The target was the eukaryotic adenylate kinase isoenzyme 6 homolog.

Target sequence: MSARPPNILVTGTPGTGKTTTSQMVAEQAGLTYINVGDWVKQHELHSGYDEEHEALIIDEDKVVDALEDVVAAGGCLVDYHSCDFFPERWFDLVVVLQTDNTVLYERLERRGYPQAKITENVECEIMMVLLQEAHDSYDQDRV

Starting minibinder sequence: MSPEQIRLAFALEVILQVLRELAERRERGEIDDDELPDGIIITPNGVEIIARPDEDIERVLEEARRRFGL

The predicted pose of the binder on its target:
Amino acid sequence: MSARPPNILVTGTPGTGKTTTSQMVAEQAGLTYINVGDWVKQHELHSGYDEEHEALIIDEDKVVDALEDVVAAGGCLVDYHSCDFFPERWFDLVVVLQTDNTVLYERLERRGYPQAKITENVECEIMMVLLQEAHDSYDQDRV
Amino acid sequence: MSPEQIRLAFALEVILQVLRELAERRERGEIDDDELPDGIIITPNGVEIIARPDEDIERVLEEARRRFGL
Repeated sequence: MSARPPNILVTGTPGTGKTTTSQMVAEQAGLTYINVGDWVKQHELHSGYDEEHEALIIDEDKVVDALEDVVAAGGCLVDYHSCDFFPERWFDLVVVLQTDNTVLYERLERRGYPQAKITENVECEIMMVLLQEAHDSYDQDRV
Repeated sequence: MSPEQIRLAFALEVILQVLRELAERRERGEIDDDELPDGIIITPNGVEIIARPDEDIERVLEEARRRFGL
């Protein structure tokens, strides 16, 4: 019987208050805060840079491999804007921060993001909603 | 409840309290609108609960406890 402190994923596109929320929750709940974006840079887990979206191209398999031991210990709050490549067994709770697409667009423009990056982030927010619905349907433990 | 369920329930309460505090800070002008989400999906093992910072957090907590068996 492997009892471990809970692992939580907090996800959502930039402009949803993800980092502030994640840091406060981790501090108050006594969880280890992991910012995956910072982790990728610190451990050189990226494979290139996408000039169009001004974003690192991450090596998903390497990120999973690098985080496996830390997450297996439990008690982690993982902060990242994507969740589609993490094993679902890692997390006991997934918190998806949402923002209306119009509001998200305006927030990203105020931050000076390039249009391609704004479009990607708005599409990612839509995908998070769909992923949530698929996760609801895919949870085999409910059957 | 198992120790895991107790810790998970505590973490959920912390999440909702943080969101309430951030909403209060926004009302006082202490943070910008873009540091607070408009809505939240909380999905403990495929159960979806949607909460917004302006909604009745006590109702959301009660529903989450009921659905999670907490």

Every structure and binding effect described here was computed rather than measured.

## Trial 1: Position 11

Mutating binder alanine 11 to serine was predicted to improve binding, and the mutation was kept. Ala11, on the first helix, had only grazed target Ile8, whereas serine rested against both Ile8 and Leu93. Binder Arg7 also moved from target Pro5 toward Arg4 and Asp92. The slightly larger side chain may have seated the helix more snugly.

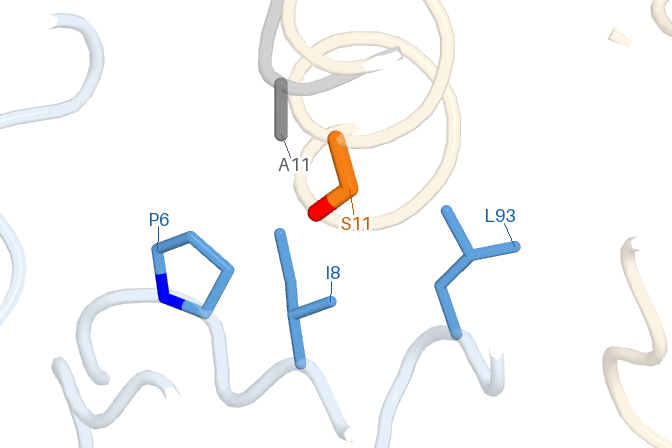
Alanine 11 to serine, with the old side chain in gray, the new in orange, and target Pro6, Ile8 and Leu93 in blue. Throughout, dashed lines are the polar contacts of just the one model drawn; a bond that most other predictions lack is treated as absent in the text.

## Trial 2: Positions 18 and 21

Valine 18 to isoleucine with glutamate 21 to valine gave a far poorer predicted binder than the best design so far. Val18 had nestled among target Thr21, Met24, Val25 and Gln28, with binder Glu21 also against Met24. The mutant could not be placed reliably, so crowding between the helices is only a guess.

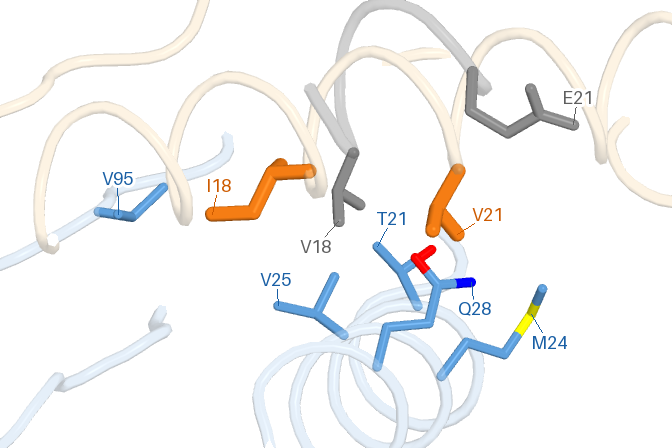
Valine 18 to isoleucine and glutamate 21 to valine, near target Thr21, Met24, Val25 and Gln28.

## Trial 3: Positions 7 and 35

With arginine 7 to methionine and glutamate 35 to valine, predicted affinity decreased. Methionine lay against target Pro5 and Pro6 but could not replace arginine's salt bridge to target Asp92, and binder Ser11 lost its packing. Position 35 stayed peripheral, making position 7 the likelier cause, though it was not tested alone.

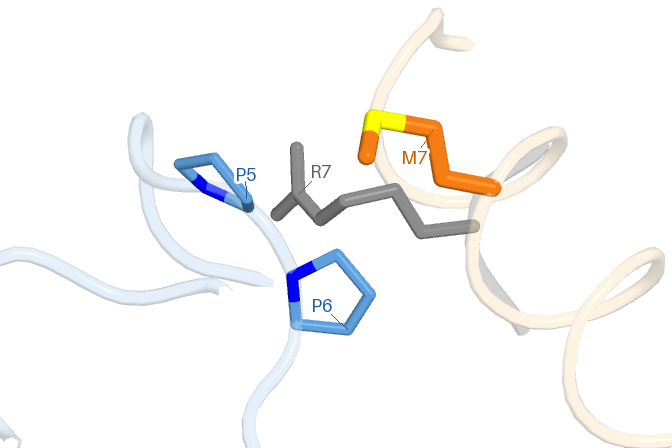
Arginine 7 to methionine near target Pro5 and Pro6, with the old binder overlaid on the new pose.

## Trial 4: Position 35

Glutamate 35 to threonine was predicted to be tolerated, with no clear gain, and was not kept. Threonine made fuller contact with target Thr20, and the backbone of binder Leu36 gained a hydrogen bond to target Arg107. These loop contacts apparently added little.

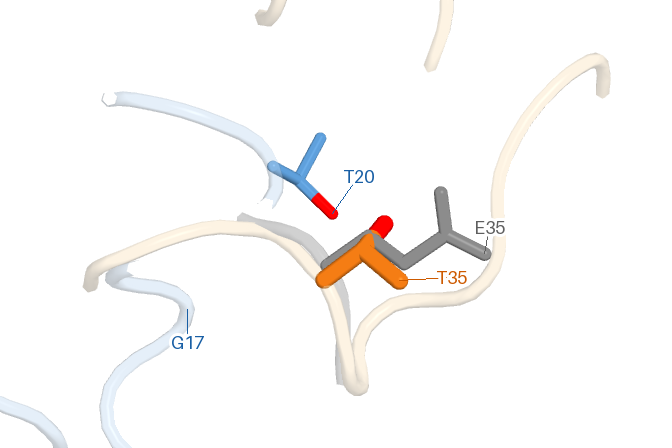
Glutamate 35 to threonine beside target Gly17 and Thr20.

## Trial 5: Positions 22 and 41

Combining leucine 22 to phenylalanine with isoleucine 41 to lysine was predicted to be severely damaging. Leu22 had contacted target Thr21 and Met24, while binder Ile41 paired its backbone with target Val96 and touched Gln98 and Gln132. No dependable pose emerged for the mutant. Either the bulky ring or a charge beside nonpolar Val96 could have been responsible.

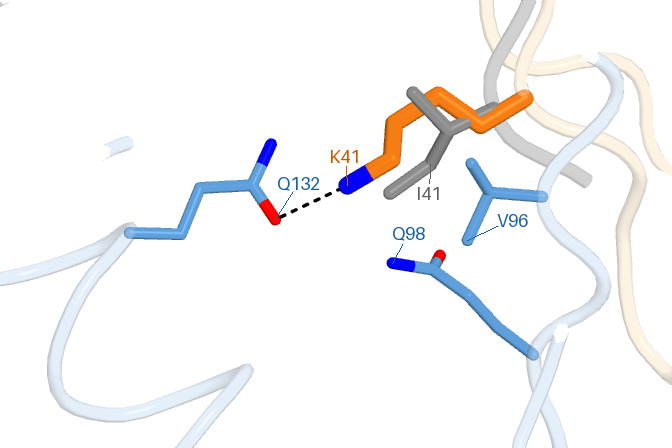
Isoleucine 41 to lysine, with target Val96, Gln98 and Gln132.

## Trial 6: Position 10

Phenylalanine 10 to leucine was predicted to impair binding. The ring had reached both target Pro6 and Ala29, whereas leucine held no consistent contact. Since both side chains are hydrophobic, the ring's reach and broad face were probably what mattered.

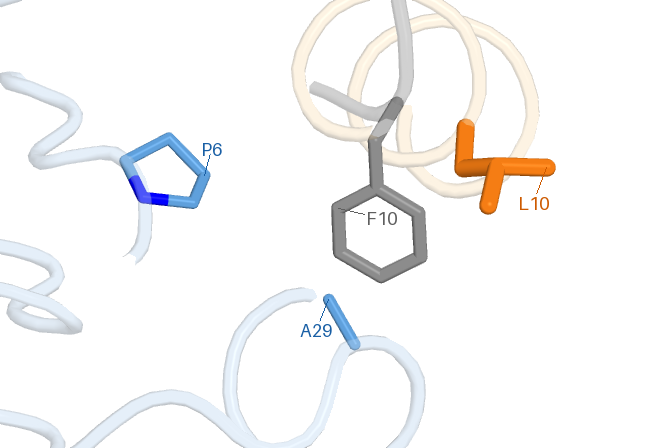
Phenylalanine 10 to leucine, with target Pro6 and Ala29.

## Trial 7: Position 22

Leucine 22 to arginine left predicted affinity about the same, so leucine stayed. Arginine preserved the contact with target Met24, reached Thr20 and hydrogen-bonded to Thr21. Its long aliphatic stem plausibly stood in for leucine while its tip found a polar partner.

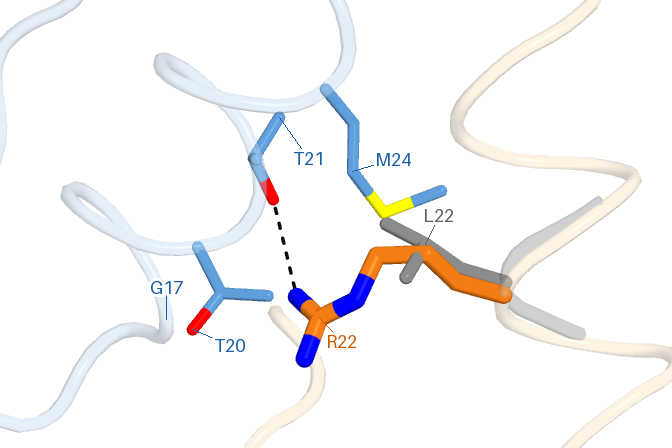
Leucine 22 to arginine near target Thr20, Thr21 and Met24.

## Trial 8: Position 34

Aspartate 34 to alanine was predicted to be roughly neutral and was not carried forward. Aspartate had leaned on target Arg107, while alanine merely brushed Gly15, Thr16 and Gly17. Binder Glu48 also lost its hydrogen bond to target His135, suggesting that neither interaction was essential.

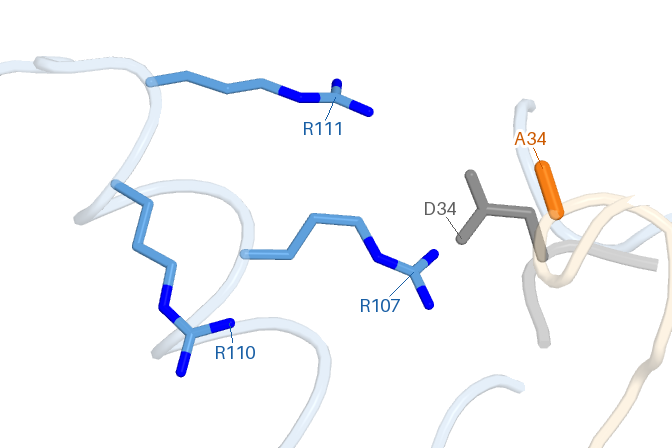
Aspartate 34 to alanine, with target Arg107, Arg110 and Arg111.

## Trial 9: Positions 39 and 50

Glycine 39 to methionine with isoleucine 50 to valine increased predicted affinity, and both were kept. Gly39 had offered only a backbone hydrogen bond to target Gln98, whereas methionine covered the hydrophobic target residues Val95 and Leu97.

The pose shifted, and the binder strand's pairing slid by one residue: Ile40 and Ile42 now bonded to the backbone of target Val96 and Val94, roles originally held by binder Ile41 and Thr43. Position 50 had no stable target contact in either form, so methionine was the likelier contributor, although it was not isolated.

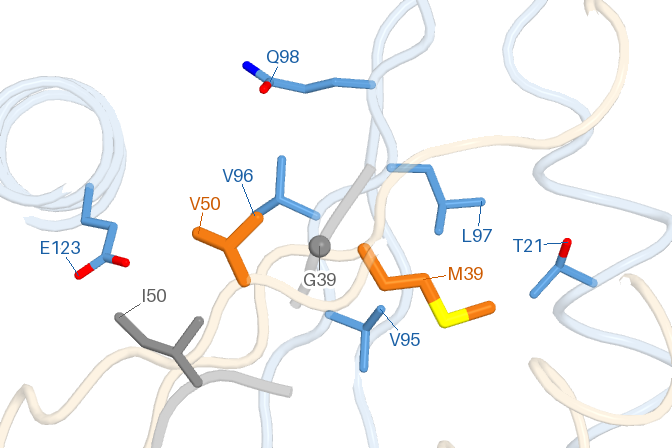
Glycine 39 to methionine and isoleucine 50 to valine, with target Val95, Val96, Leu97 and Gln98.

## Trial 10: Positions 17 and 41

Glutamine 17 to asparagine plus isoleucine 41 to leucine made a better predicted binder, which became the best design so far. Leucine sat against target Val95, where isoleucine had met Leu93. Position 17 still only skimmed target Gln28, but binder Glu21 gained a hydrogen bond to that residue. Better strand packing, the new bond or both could explain the gain.

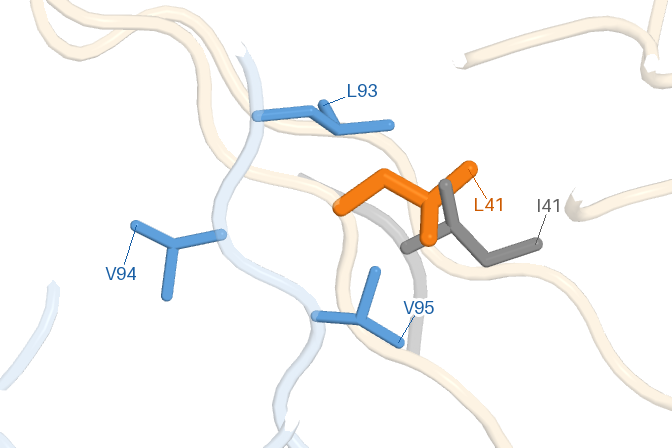
Isoleucine 41 to leucine beside target Leu93, Val94 and Val95.

## Trial 11: Positions 18 and 25

Valine 18 to alanine with arginine 25 to methionine decreased predicted affinity. Alanine scarcely reached target Met24, Val25 and Gln28, which valine had covered, and methionine largely gave up arginine's contact with Met24. Both mutations thinned the packing on the target helix, which probably explains the decrease.

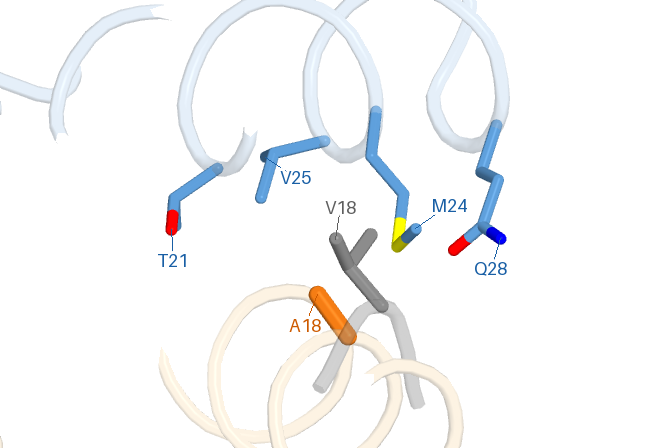
Valine 18 to alanine, with target Thr21, Met24, Val25 and Gln28.

## Trial 12: Positions 21 and 40

Glutamate 21 to glutamine and isoleucine 40 to methionine were predicted to be tolerated without clear benefit, and neither was retained. Glutamine kept the contact with target Met24 and the hydrogen bond to Gln28, so the charge seemed dispensable. Methionine maintained strand pairing and added packing against target Val96 and Gln132, to no evident advantage.

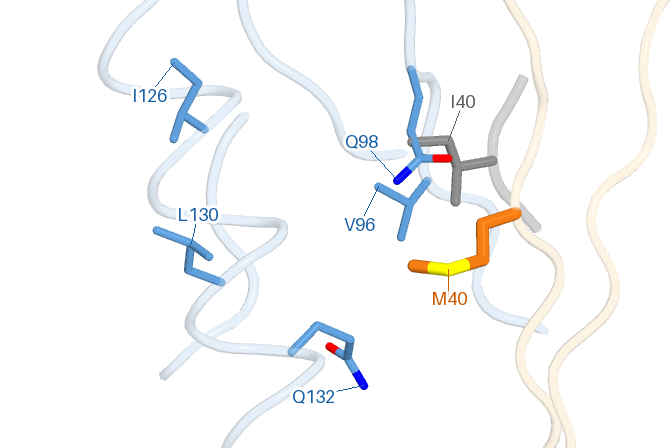
Isoleucine 40 to methionine near target Val96, Gln98 and Gln132.

## Trial 13: Positions 36 and 38

Leucine 36 to valine together with aspartate 38 to threonine was predicted to be advantageous, and both were carried forward. The local contacts do not explain why: position 36 still had no lasting target contact, and position 38 kept its backbone bond to target Gln98.

The pose did shift, bringing binder Glu4, Arg7 and Leu8 against target Ala3, Pro5 and Pro6, respectively. Arg7 lost its salt bridge to target Asp92, so that bridge was not required in every pose.

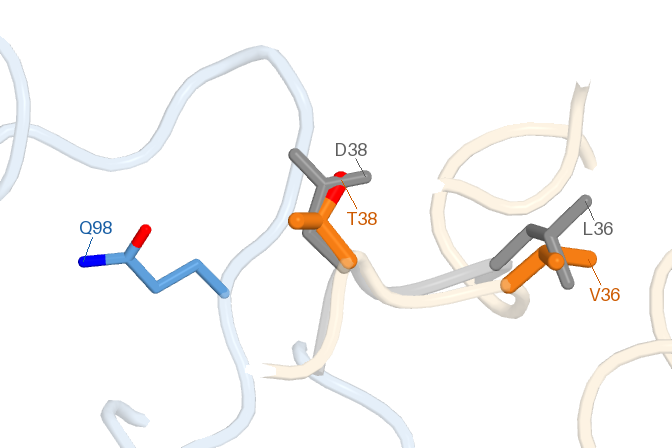
Leucine 36 to valine and aspartate 38 to threonine, with target Gln98 and the old binder overlaid on the new pose.

## Trial 14: Positions 38 and 39

Threonine 38 to isoleucine with methionine 39 to tryptophan produced a poorer predicted binder. Isoleucine added contacts with target Asp100 and Tyr105, and tryptophan reached Thr21 as well as Val95 and Leu97. However, the binder moved, and its Glu4, Arg7 and Leu8 lost their newly acquired contacts. The added bulk may have displaced it from a better overall fit.

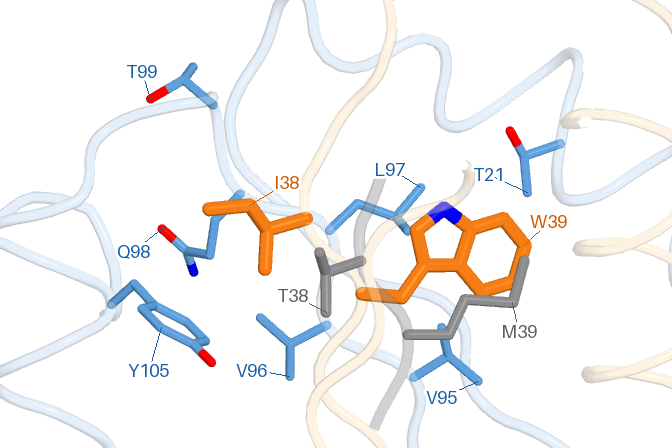
Threonine 38 to isoleucine and methionine 39 to tryptophan, with target Thr21, Val95, Leu97 and Tyr105.

## Trial 15: Positions 41 and 42

After leucine 41 to tyrosine and isoleucine 42 to tyrosine, predicted affinity decreased sharply. In a shifted pose, position 41 left target Val95 to pair with Val96, while position 42 traded its backbone bond to target Val94 for contact with Val95. The two large rings apparently did not fit the established strand alignment.

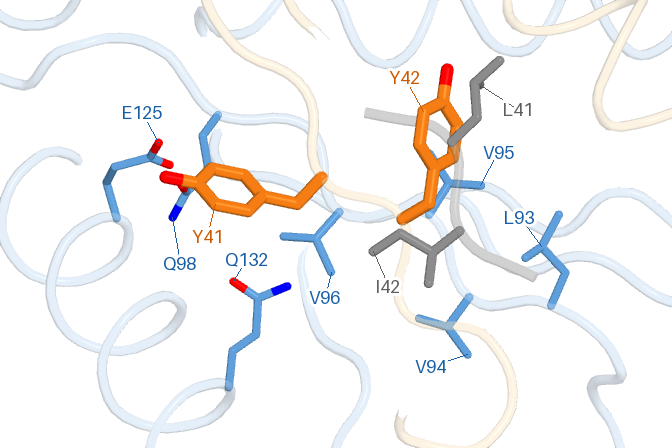
Leucine 41 to tyrosine and isoleucine 42 to tyrosine, along target Val94, Val95, Val96 and Gln98.

## Trial 16: Positions 10 and 40

Phenylalanine 10 to glutamine with isoleucine 40 to leucine was predicted to impair binding. Glutamine lost the ring's contact with target Ala29 and only grazed Pro6. Leucine kept the backbone bond to target Val96 but turned from Ile126 toward Leu130 and Leu131. Trial 6 suggests that losing the ring could have been enough, though leucine may have contributed.

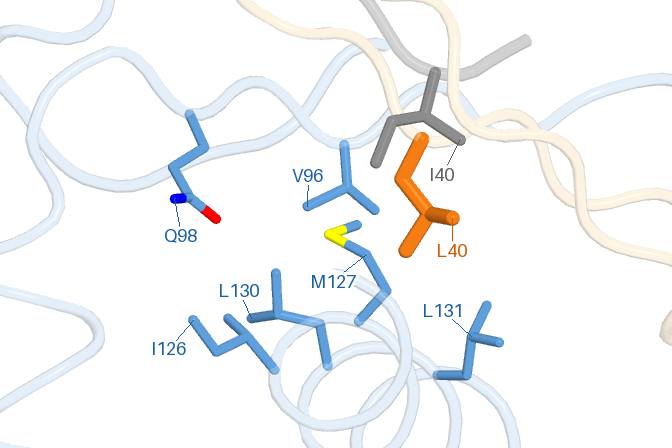
Isoleucine 40 to leucine, with target Val96, Ile126, Leu130 and Leu131.

## Trial 17: Positions 9 and 38

Alanine 9 to leucine plus threonine 38 to isoleucine was predicted to be highly damaging. The pose shifted, but position 9 still had no regular target partner and position 38 retained its backbone bond to target Gln98. The contacts leave so large a loss unexplained. Ile38 also appeared in trial 14, but was never tested alone.

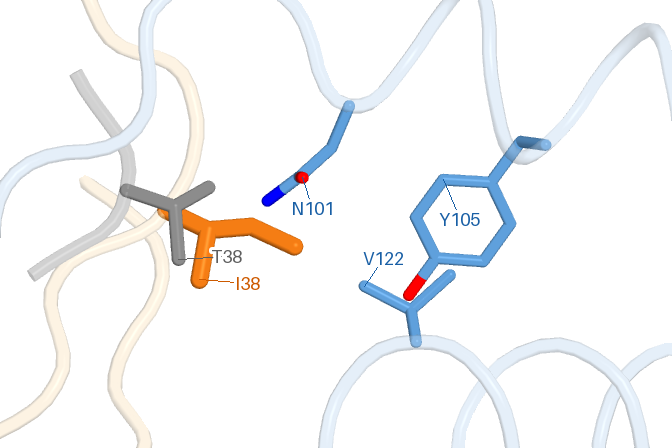
Threonine 38 to isoleucine, with target Asn101, Tyr105 and Val122 and the old binder overlaid on the new pose.

## Trial 18: Positions 22 and 40

Leucine 22 to alanine with isoleucine 40 to methionine gave a poorer predicted binder. Alanine no longer reached target Met24, and methionine exchanged target Ile126 for Val96 and Leu130 as the pose shifted. Met40 had been tolerated in an earlier design, as had the long Arg22, so shortening position 22 was the more plausible cause.

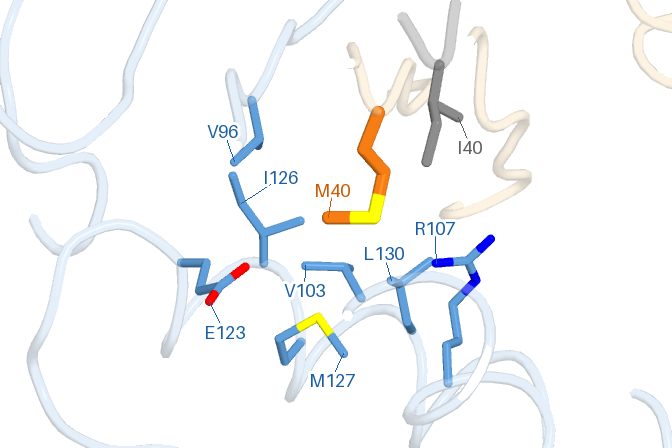
Isoleucine 40 to methionine, with target Val96, Ile126 and Leu130.

## Trial 19: Positions 34 and 41

Aspartate 34 to glutamate and leucine 41 to alanine together decreased predicted affinity. Previously peripheral, position 34 now touched target Val103 and made a backbone hydrogen bond to Arg107. Alanine met target Leu93 instead of Val95, and the pose shifted. The loop contacts probably could not make up for losing leucine's hydrophobic packing.

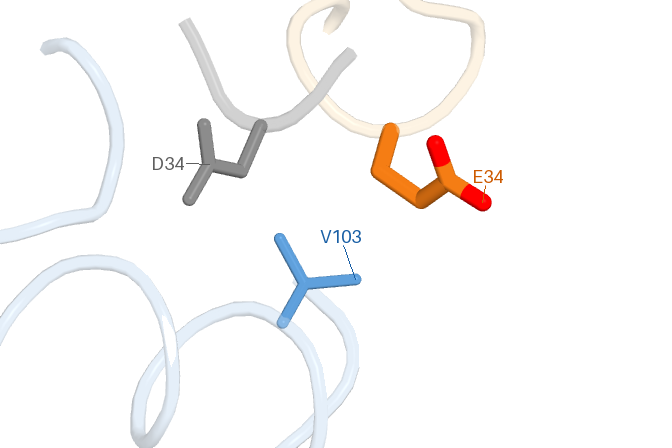
Aspartate 34 to glutamate beside target Val103.

## What the predictions favor

The best design overall came from trial 13 and was a far better predicted binder than the start. It carried alanine 11 to serine, glutamine 17 to asparagine, leucine 36 to valine, aspartate 38 to threonine, glycine 39 to methionine, isoleucine 41 to leucine and isoleucine 50 to valine.

Final sequence: MSPEQIRLAFSLEVILNVLRELAERRERGEIDDDEVPTMILITPNGVEIVARPDEDIERVLEEARRRFGL

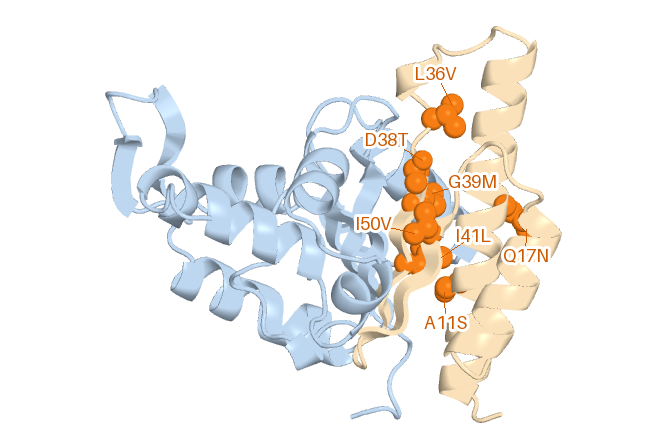
The final complex, with the target in pale blue, the binder in pale orange and the mutated side chains as orange spheres.

The predictions favor a binder that pairs a strand with the target's strand and lays a helix alongside. Binder Thr38, Ile40 and Ile42 supplied backbone hydrogen bonds to target Gln98, Val96 and Val94. Between them, the medium-sized hydrophobic side chains of binder Met39 and Leu41 covered target Val95 and Leu97.

On the binder helix, the predictions favor arginine at 7 near target Pro5 and Pro6, an aromatic ring at 10 against target Ala29, and serine at 11. Aliphatic residues at 14, 15 and 18 suited target Val25, while position 22 did best with enough length to reach target Met24. Extra contacts from binder loop positions 34 and 35 brought no predicted benefit.

The predictions argue against replacing binder Phe10, trimming positions 18, 22 or 41 to alanine, and putting large aromatics, lysine at 41 or isoleucine at 38 into the strand. Except for Phe10, those cautions rest on paired mutations, so each residue's share is uncertain.